Designing a minibinder for contact site A protein

The target is the IPT/TIG domain of contact site A protein from Dictyostelium discoideum.

Target sequence: PTITAVSNGKFGVPTYITITGTGFTGTPVVTIGGQTCDPVIVANTASLQCQFSAQLAPGNSNFDVIVKVGGVPSTGGNGLFKYT

Starting minibinder: MSKQELIERLEYLLKKAQEFMRDPSEKRMNEINRSRYEVMNFMFRLYKEAPSEFSKEEPALLFEINLELQADLGPGDVPRLMVILRRNIKLLQ

Co-folded model of the target and the binder:
Amino acid sequence: PTITAVSNGKFGVPTYITITGTGFTGTPVVTIGGQTCDPVIVANTASLQCQFSAQLAPGNSNFDVIVKVGGVPSTGGNGLFKYT
Amino acid sequence: MSKQELIERLEYLLKKAQEFMRDPSEKRMNEINRSRYEVMNFMFRLYKEAPSEFSKEEPALLFEINLELQADLGPGDVPRLMVILRRNIKLLQ
């Protein structure tokens, strides 16, 4: 799968993250900065949403987003998640 | 947890929006905002725990409902929220 866009999070609260890309089939597994984004709703092969309840260290860091489909990790998601 | 419960929670949110339209206040706006969050949280839990409640086309509808519910909402947006809720309730039935 590929990732082309990731919505921003809000520090301090669980948020619903929208991920745009390709190859979103089956039951994707999503991580952001190594933390699981769950549950996942797959709208179609190009769009999904997940609930991100973990809190990453905010600062000026950007975090990697990975969508795995059938054990295959995505490309394109490096550094796309940040807090607003 | 069931799809019927999701419909009932959307109807409850619609009721809160209707109450706001009859008697606008910060209190009633806060009730709308709390209910929006509770619906989104319930919807994601329902989908995780009972995905068979939904047809193969309904995840796209849930996606759109979440986008609409998480959007910033001011008092002037409540009529639009009511239109959206009526449509989504009908589509889930």
């Amino acid at each position: 799968p590929t990732i082309t866009a990731v919505s921003n999070g809000k520090f301090g609260v669980p948020t619903y993250i929208t991920i745009t890309g390709t190859g979103f089939t089956g039951t994707p597994v999503v991580t952001i900065g190594g933390q699981t984004c769950d549950p996942v709703i797959v709208a179609n092969t190009a769009s999904l949403q997940c609930q991100f309840s973990a809190q990453l260290a905010p600062g000026n860091s950007n975090f990697d987003v990975i969508v795995k489909v059938g054990g295959v990790p995505s490309t394109g998601g490096n550094g796309l998640f940040k807090y607003t | 947890m069931s799809k019927q419960e999701l419909i009932e929670r959307l109807e409850y949110l619609l009721k809160k929006a209707q109450e706001f339209m009859r008697d606008p206040s910060e209190k009633r706006m806060n009730e709308i905002n709390r209910s929006r969050y509770e619906v989104m949280n319930f919807m994601f839990r329902l989908y995780k725990e009972a995905p068979s409640e939904f047809s193969k086309e309904e995840p796209a509808l849930l996606f759109e409902i979440n986008l609409e519910l998480q959007a910033d909402l001011g008092p002037g947006d409540v009529p639009r929220l009511m239109v959206i809720l009526r449509r989504n309730i009908k589509l889930l039935q």

Every structure here, and every gain, loss or tie, is a computational estimate rather than a measurement.

1. The binder's Y47, on helix 2, rests against the target's I41. Is Y47H a better binder than the starting design, a worse one, or equivalent? Far worse, by prediction. The variant has no reliable placement on the target. Histidine is smaller and more polar than tyrosine and may cover isoleucine less well, at least in this sequence.

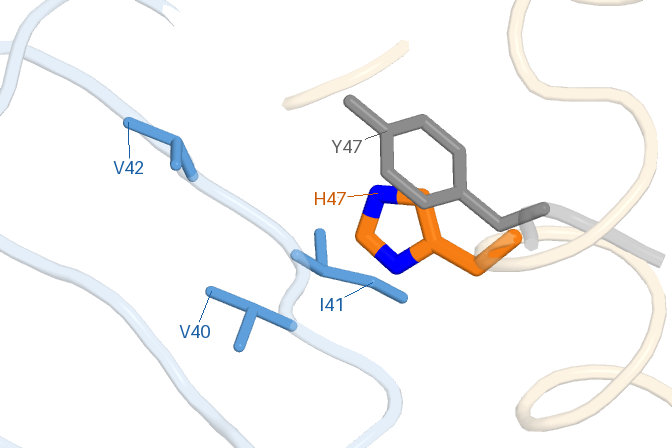
Y47H, laid onto the earlier pose, near V40, I41 and V42, with the old side chain gray, the new one orange and target residues blue. The close-ups each come from a single predicted structure, whose polar contacts are dashed; only those that persist from model to model count as bonds in the text.

2. The binder's F44, also on helix 2, lies against the target's Y16, P39, I41, Q49 and C50. Does F44L improve binding? No, predicted binding is much worse, and no convincing complex emerges. Leucine keeps the hydrophobic character, but probably cannot span this patch as a broad, flat ring does.

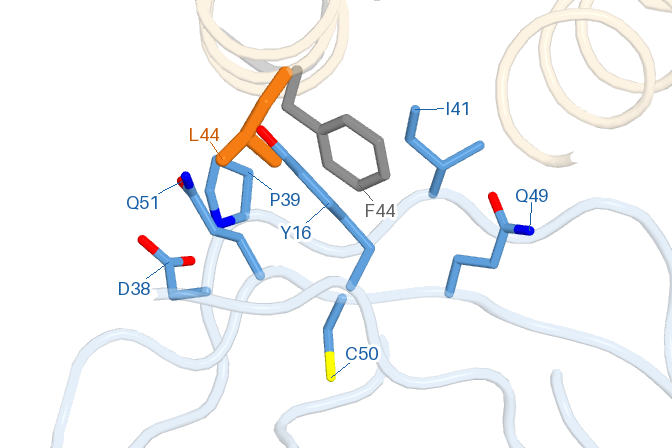
F44L, laid onto the earlier pose, with the target's Y16, D38, P39, I41, Q49, C50 and Q51.

3. On the same helix, the binder's K48 forms a salt bridge with the target's D38 and leans on P39. Could you say whether K48Y is favourable? It is predicted to be strongly unfavourable, leaving the binding position uncertain. Tyrosine could lie against proline, but it has no positive charge to offer aspartate, which likely matters here.

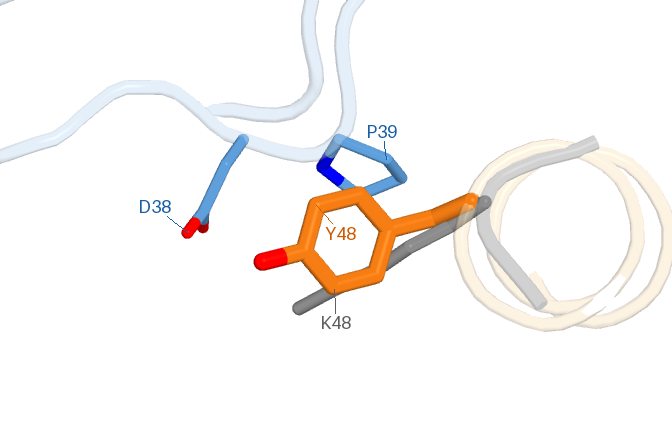
K48Y beside the target's D38 and P39.

4. From helix 3, the binder's L62 also contacts the target's I41. How does L62R compare: better, worse or equivalent? Far worse in the prediction, with no dependable docking. Arginine presumably brings a charge that needs water or a partner into a contact suited to nonpolar carbon.

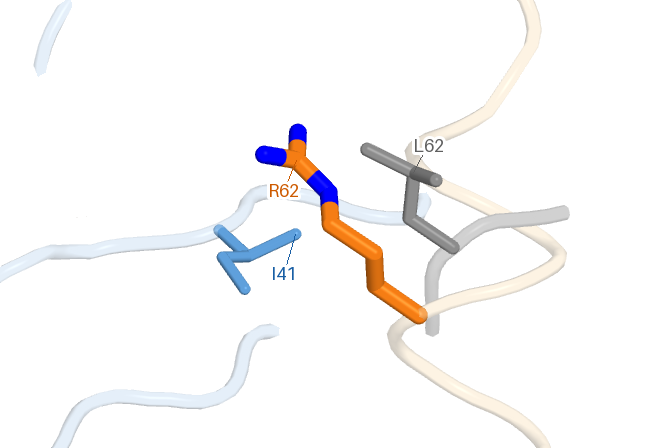
L62R beside the target's I41.

5. The binder's E68, on helix 3, has no lasting contact with the target. Does E68D improve binding? Yes, predicted binding improves, and this variant becomes the running best. D68 keeps the negative charge on a shorter side chain and likewise stays clear of the target, so the contacts do not explain the gain.

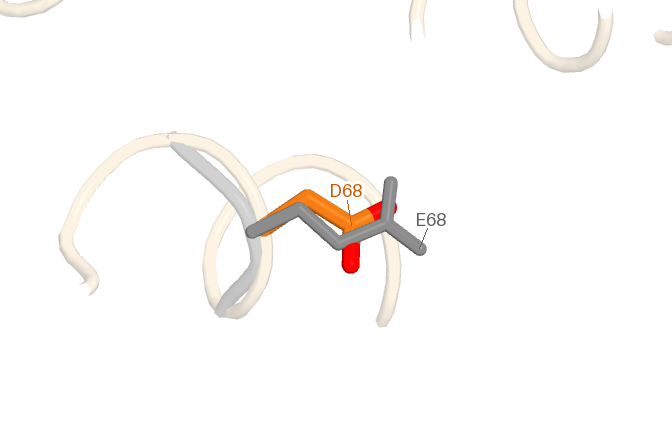
E68D, with no target residue close enough to draw.

6. On helix 3, the binder's P59 grazes the target's I41, V42 and A43, while L67 brushes T18 and Q49. Would you call P59G with L67N favourable? The prediction is heavily unfavourable, and the binder finds no settled position. Glycine may loosen the backbone that proline restrained, and asparagine is a poorer helix former than leucine; either could be responsible.

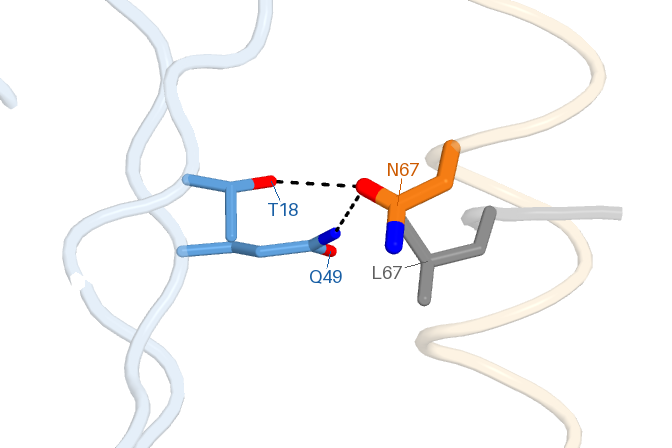
L67N near the target's T18 and Q49.

7. The binder's L67 lightly meets the target's T18 and Q49, and its helix 3 neighbour Q70 just reaches Y16 and Q49. Is L67Y with Q70I better, worse or equivalent? It is computed to be far worse. Y67 still only skims the same residues, while I70 and the binder's Y37 now press on Y16. However, the binder's N41 loses its backbone hydrogen bond with Y16, N66 stops resting on that ring, and L62 leaves I41. The new hydrophobic contacts seem to come at the expense of more useful ones.

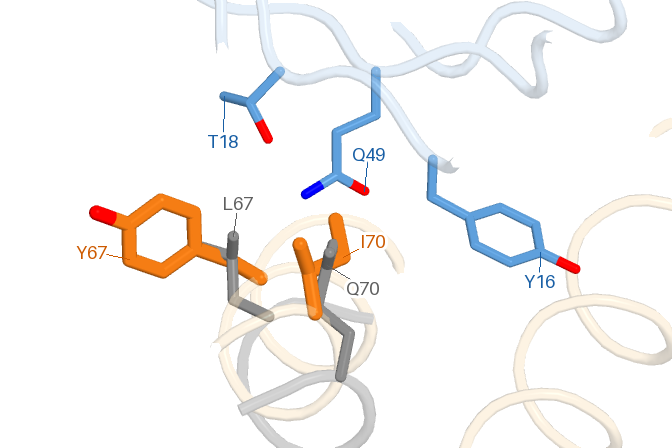
Q70I and L67Y with the target's Y16, T18 and Q49.

8. The binder's F44 covers the patch around the target's Y16, P39 and I41, whereas A60 and Q70 on helix 3 make glancing contact, A60 with A43 and Q70 with Y16 and Q49. Do F44M, A60L and Q70N together improve binding? No, the modelled result is far worse, with no trustworthy arrangement of the two proteins. Losing the ring is a plausible cause, given F44L, but the other replacements may contribute.

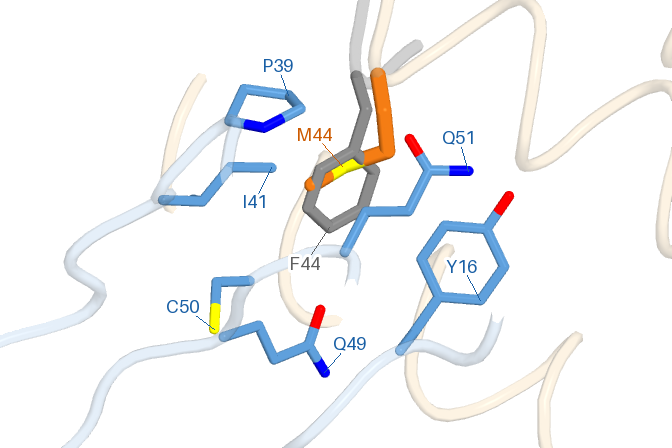
F44M with the target's Y16, P39, I41, Q49, C50 and Q51.

9. The running best carries D68, and its Y47 still sits against the target's I41. Is Y47H favourable in this setting? No, it is again predicted to be very unfavourable, and its placement is unresolved. D68 apparently does not make up for exchanging tyrosine for the smaller ring.

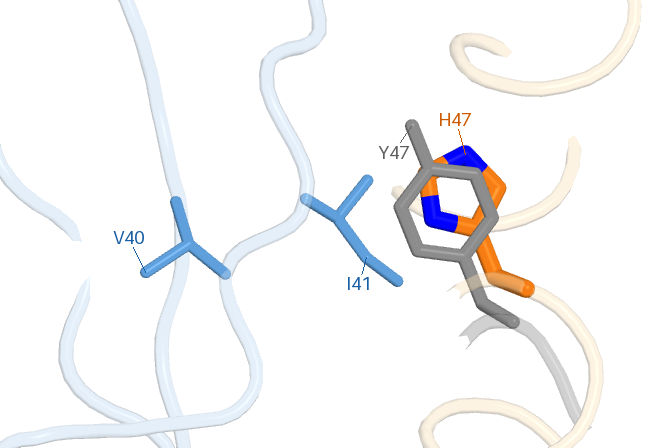
Y47H near the target's V40 and I41.

10. The binder's N41, on helix 2, makes a backbone hydrogen bond with the target's Y16 and another hydrogen bond with Q51. Where does N41H fall: better, worse or equivalent? About equivalent by prediction, so the running best keeps asparagine. H41 retains the bond with Y16 but not the one with Q51, suggesting that the latter is dispensable.

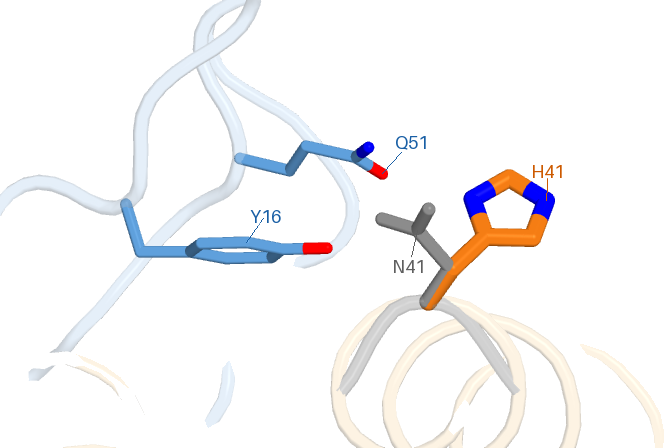
N41H with the target's Y16 and Q51.

11. Take the binder's N41 again, hydrogen bonded to the target's Y16 and Q51. Does N41L improve binding? No, it is expected to make binding much worse, and no credible complex forms. Asparagine and histidine both have side chains that can hydrogen bond and leucine does not, so this site appears to want polarity.

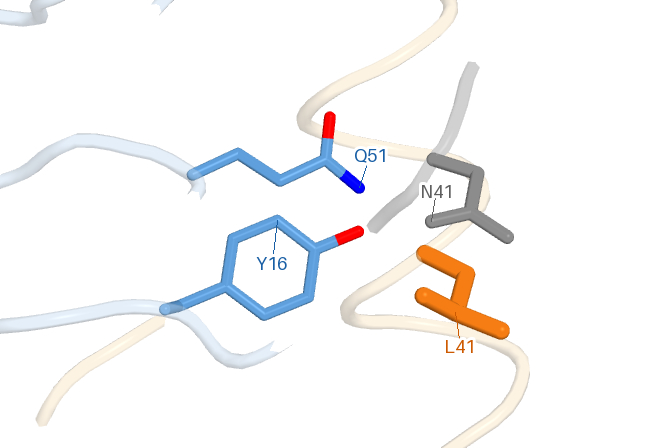
N41L with the target's Y16 and Q51.

12. The binder's M21 lies on helix 1, without steady contact with the target. Could you say whether M21E is favourable? Yes, the prediction favours it, and it joins D68 in the running best. E21 is also away from the interface. A charged side chain may suit this spot on the binder better than a greasy one, but the contacts offer no explanation.

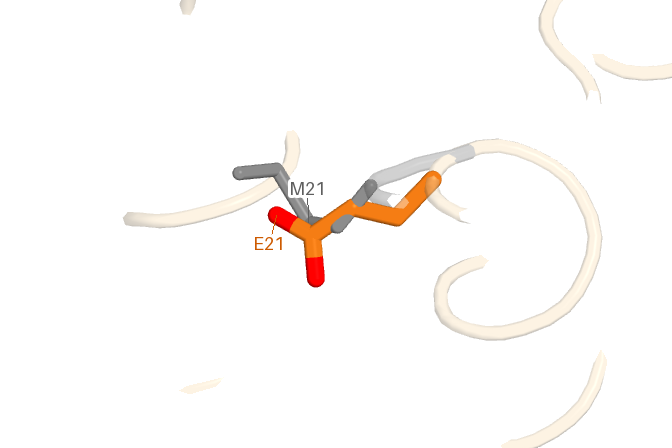
M21E, with no target residue near enough to show.

13. The binder's L62 rests on the target's I41, while A60 grazes A43 and Q70 brushes Y16 and Q49. Taken together, are A60L, L62Q and Q70K better, worse or equivalent? Far worse, as computed, with the docking left in doubt. Glutamine, like arginine earlier, puts a polar group beside I41, which may be the trouble, although the added bulk at 60 and charge at 70 cannot be excluded.

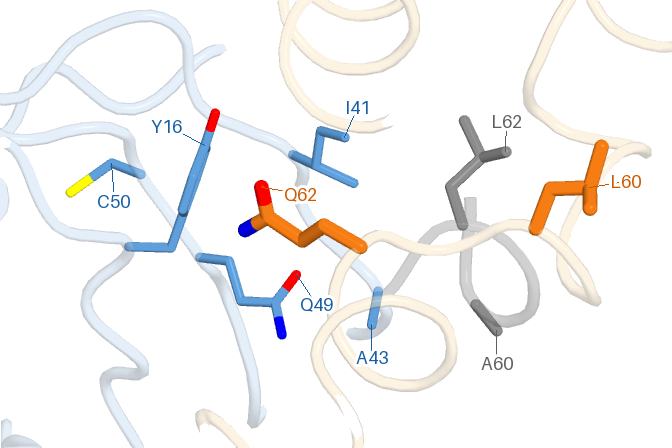
L62Q and A60L, laid onto the earlier pose, with the target's Y16, I41, A43, Q49 and C50.

14. The binder's Y37, on helix 2, only skims the target's Y16, and E21 and E64, on helices 1 and 3, have no regular target contact. Do E21M, Y37A and E64A improve binding? No, predicted binding falls sharply, and no clear pose remains. Restoring methionine undoes an earlier gain, yet designs with M21 did dock, so one or both alanines probably contribute. The sparse contacts do not tell us how.

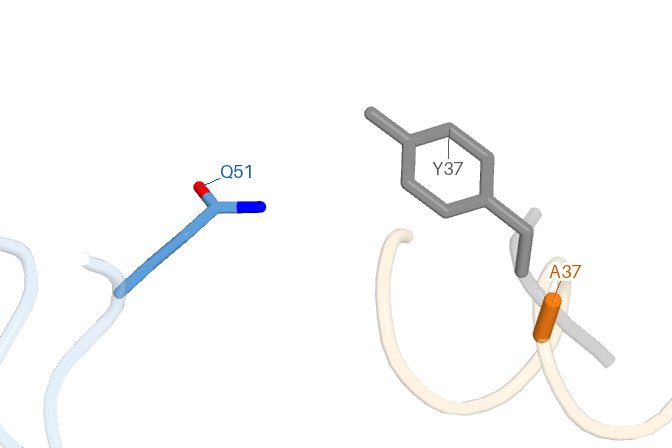
Y37A near the target's Q51.

15. The running best now has both E21 and D68, with Y47 against the target's I41. Would Y47H be favourable here? The prediction is once more strongly unfavourable, without a reliable binding position. These two distant replacements do not seem enough to accommodate histidine.

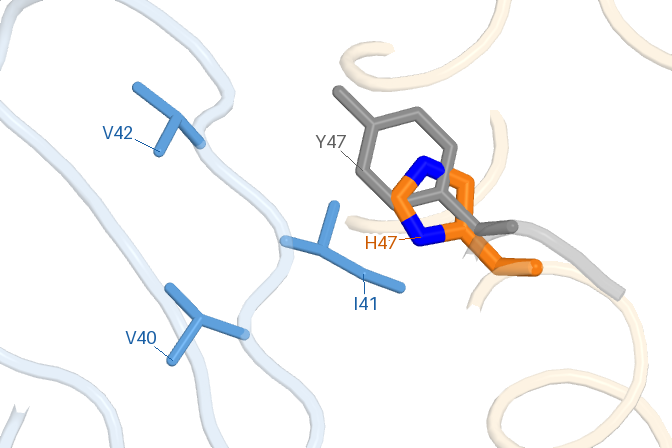
Y47H with the target's V40, I41 and V42.

16. The binder's Y47 contacts the target's I41, and L67 just reaches T18 and Q49. Is Y47D with L67M better, worse or equivalent? Far worse in the model, which cannot place the binder with any certainty. Aspartate removes the ring and sets a charge beside a hydrophobic residue. That makes it a likelier cause than the mild change to methionine, though neither is tested alone.

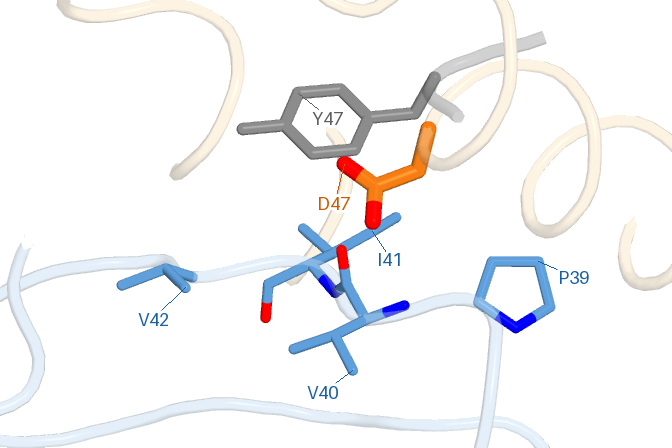
Y47D, laid onto the earlier pose, with the target's P39, V40, I41 and V42.

17. The binder's L10, on helix 1, makes no steady target contact, while Y47 lies on the target's I41. Does L10M with Y47H improve binding? Yes, predicted binding improves, and both enter the running best. H47 now rests on I41, the binder's A60 settles against A43, and M10 stays off the target. This variant differs from variant 15 only by L10M, so methionine makes the difference when histidine is present, perhaps by adjusting how the helices fit together. Whether L10M would help alongside tyrosine is unknown.

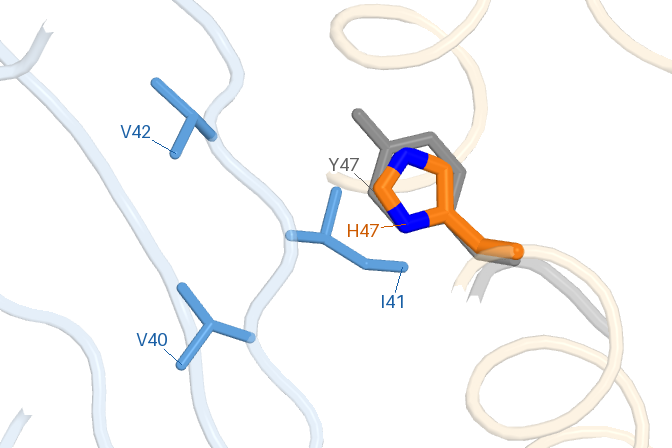
Y47H alongside the target's V40, I41 and V42.

18. In the running best, the binder's N41 has its backbone hydrogen bond with the target's Y16, and L67 lightly touches T18 and Q49. Would you call N41T with L67D favourable? It is predicted to be highly unfavourable, yielding no well-defined complex. Threonine is polar but short and branched near the backbone, and aspartate is a charged, weak helix former. Either might disturb the fit.

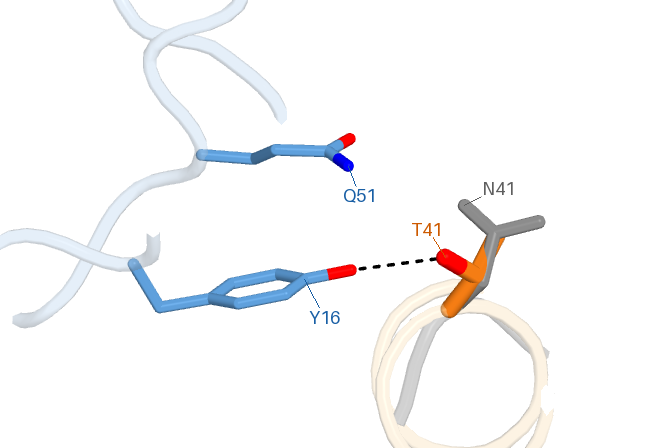
N41T with the target's Y16 and Q51.

19. The binder's L13 on helix 1, G74 in a loop and N88 on helix 4 all lack steady target contacts. Are L13A, G74Y and N88D together better, worse or equivalent? Better, by prediction, and all three are kept. None of the new side chains holds onto the target either, so any effect is presumably indirect and cannot be assigned to one replacement.

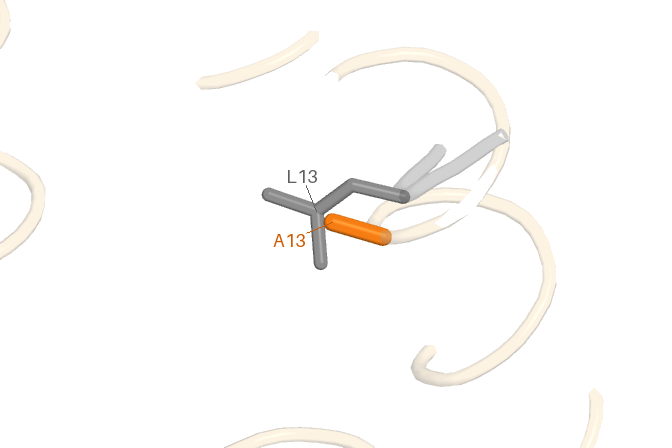
L13A, with no target residue within drawing distance.

This last variant is the best overall, carrying L10M, L13A, M21E, Y47H, E68D, G74Y and N88D. It is predicted to bind far better than the starting design, and its interface is modelled with confidence.

Final minibinder: MSKQELIERMEYALKKAQEFERDPSEKRMNEINRSRYEVMNFMFRLHKEAPSEFSKEEPALLFEINLDLQADLYPGDVPRLMVILRRDIKLLQ

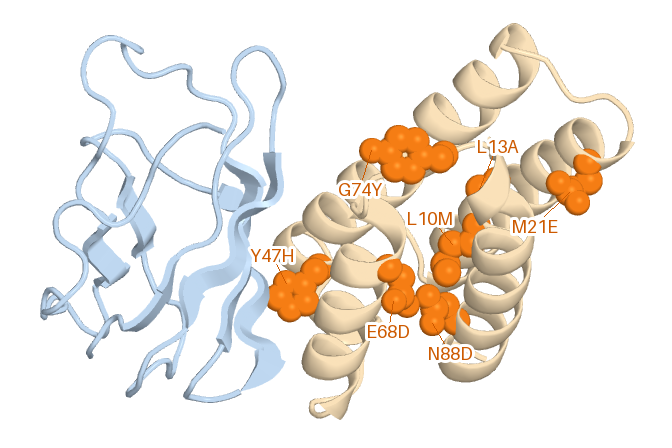
The final complex, with the target pale blue, the binder pale orange and side chains that differ from the start as orange spheres.

So what does this target want? The predictions favour a binder that covers its strands with aromatic and hydrophobic side chains from helices 2 and 3. The binder's F44 supplies a broad ring over Y16, P39, I41, Q49 and C50, and M40 adds cover for Y16. The target's I41 is best met by leucine at binder position 62 and a ring at 47, either tyrosine or, in the company of M10, histidine. The binder's F63, never replaced here, lies across the target's T18, A43, S47, L48 and Q49 and makes a backbone hydrogen bond with Q49.

Around these, the predictions favour matched polar partners. Binder position 41 takes asparagine or histidine for the bond with Y16, and the final N41 also reaches Q51. The binder's K48 supplies a positive charge for D38, N66 rests on Y16 and hydrogen bonds to Q49, and in the final design the loop residue D72 forms a salt bridge with the target's K10.

The predictions argue against losing the ring at binder position 44 or the charge at 48, placing charges beside the target's I41, putting leucine at binder position 41, and adding contact with Y16 at the cost of existing interactions. Every predicted gain involves a replacement away from the interface, so they favour preserving these contacts while exploring the rest of the binder.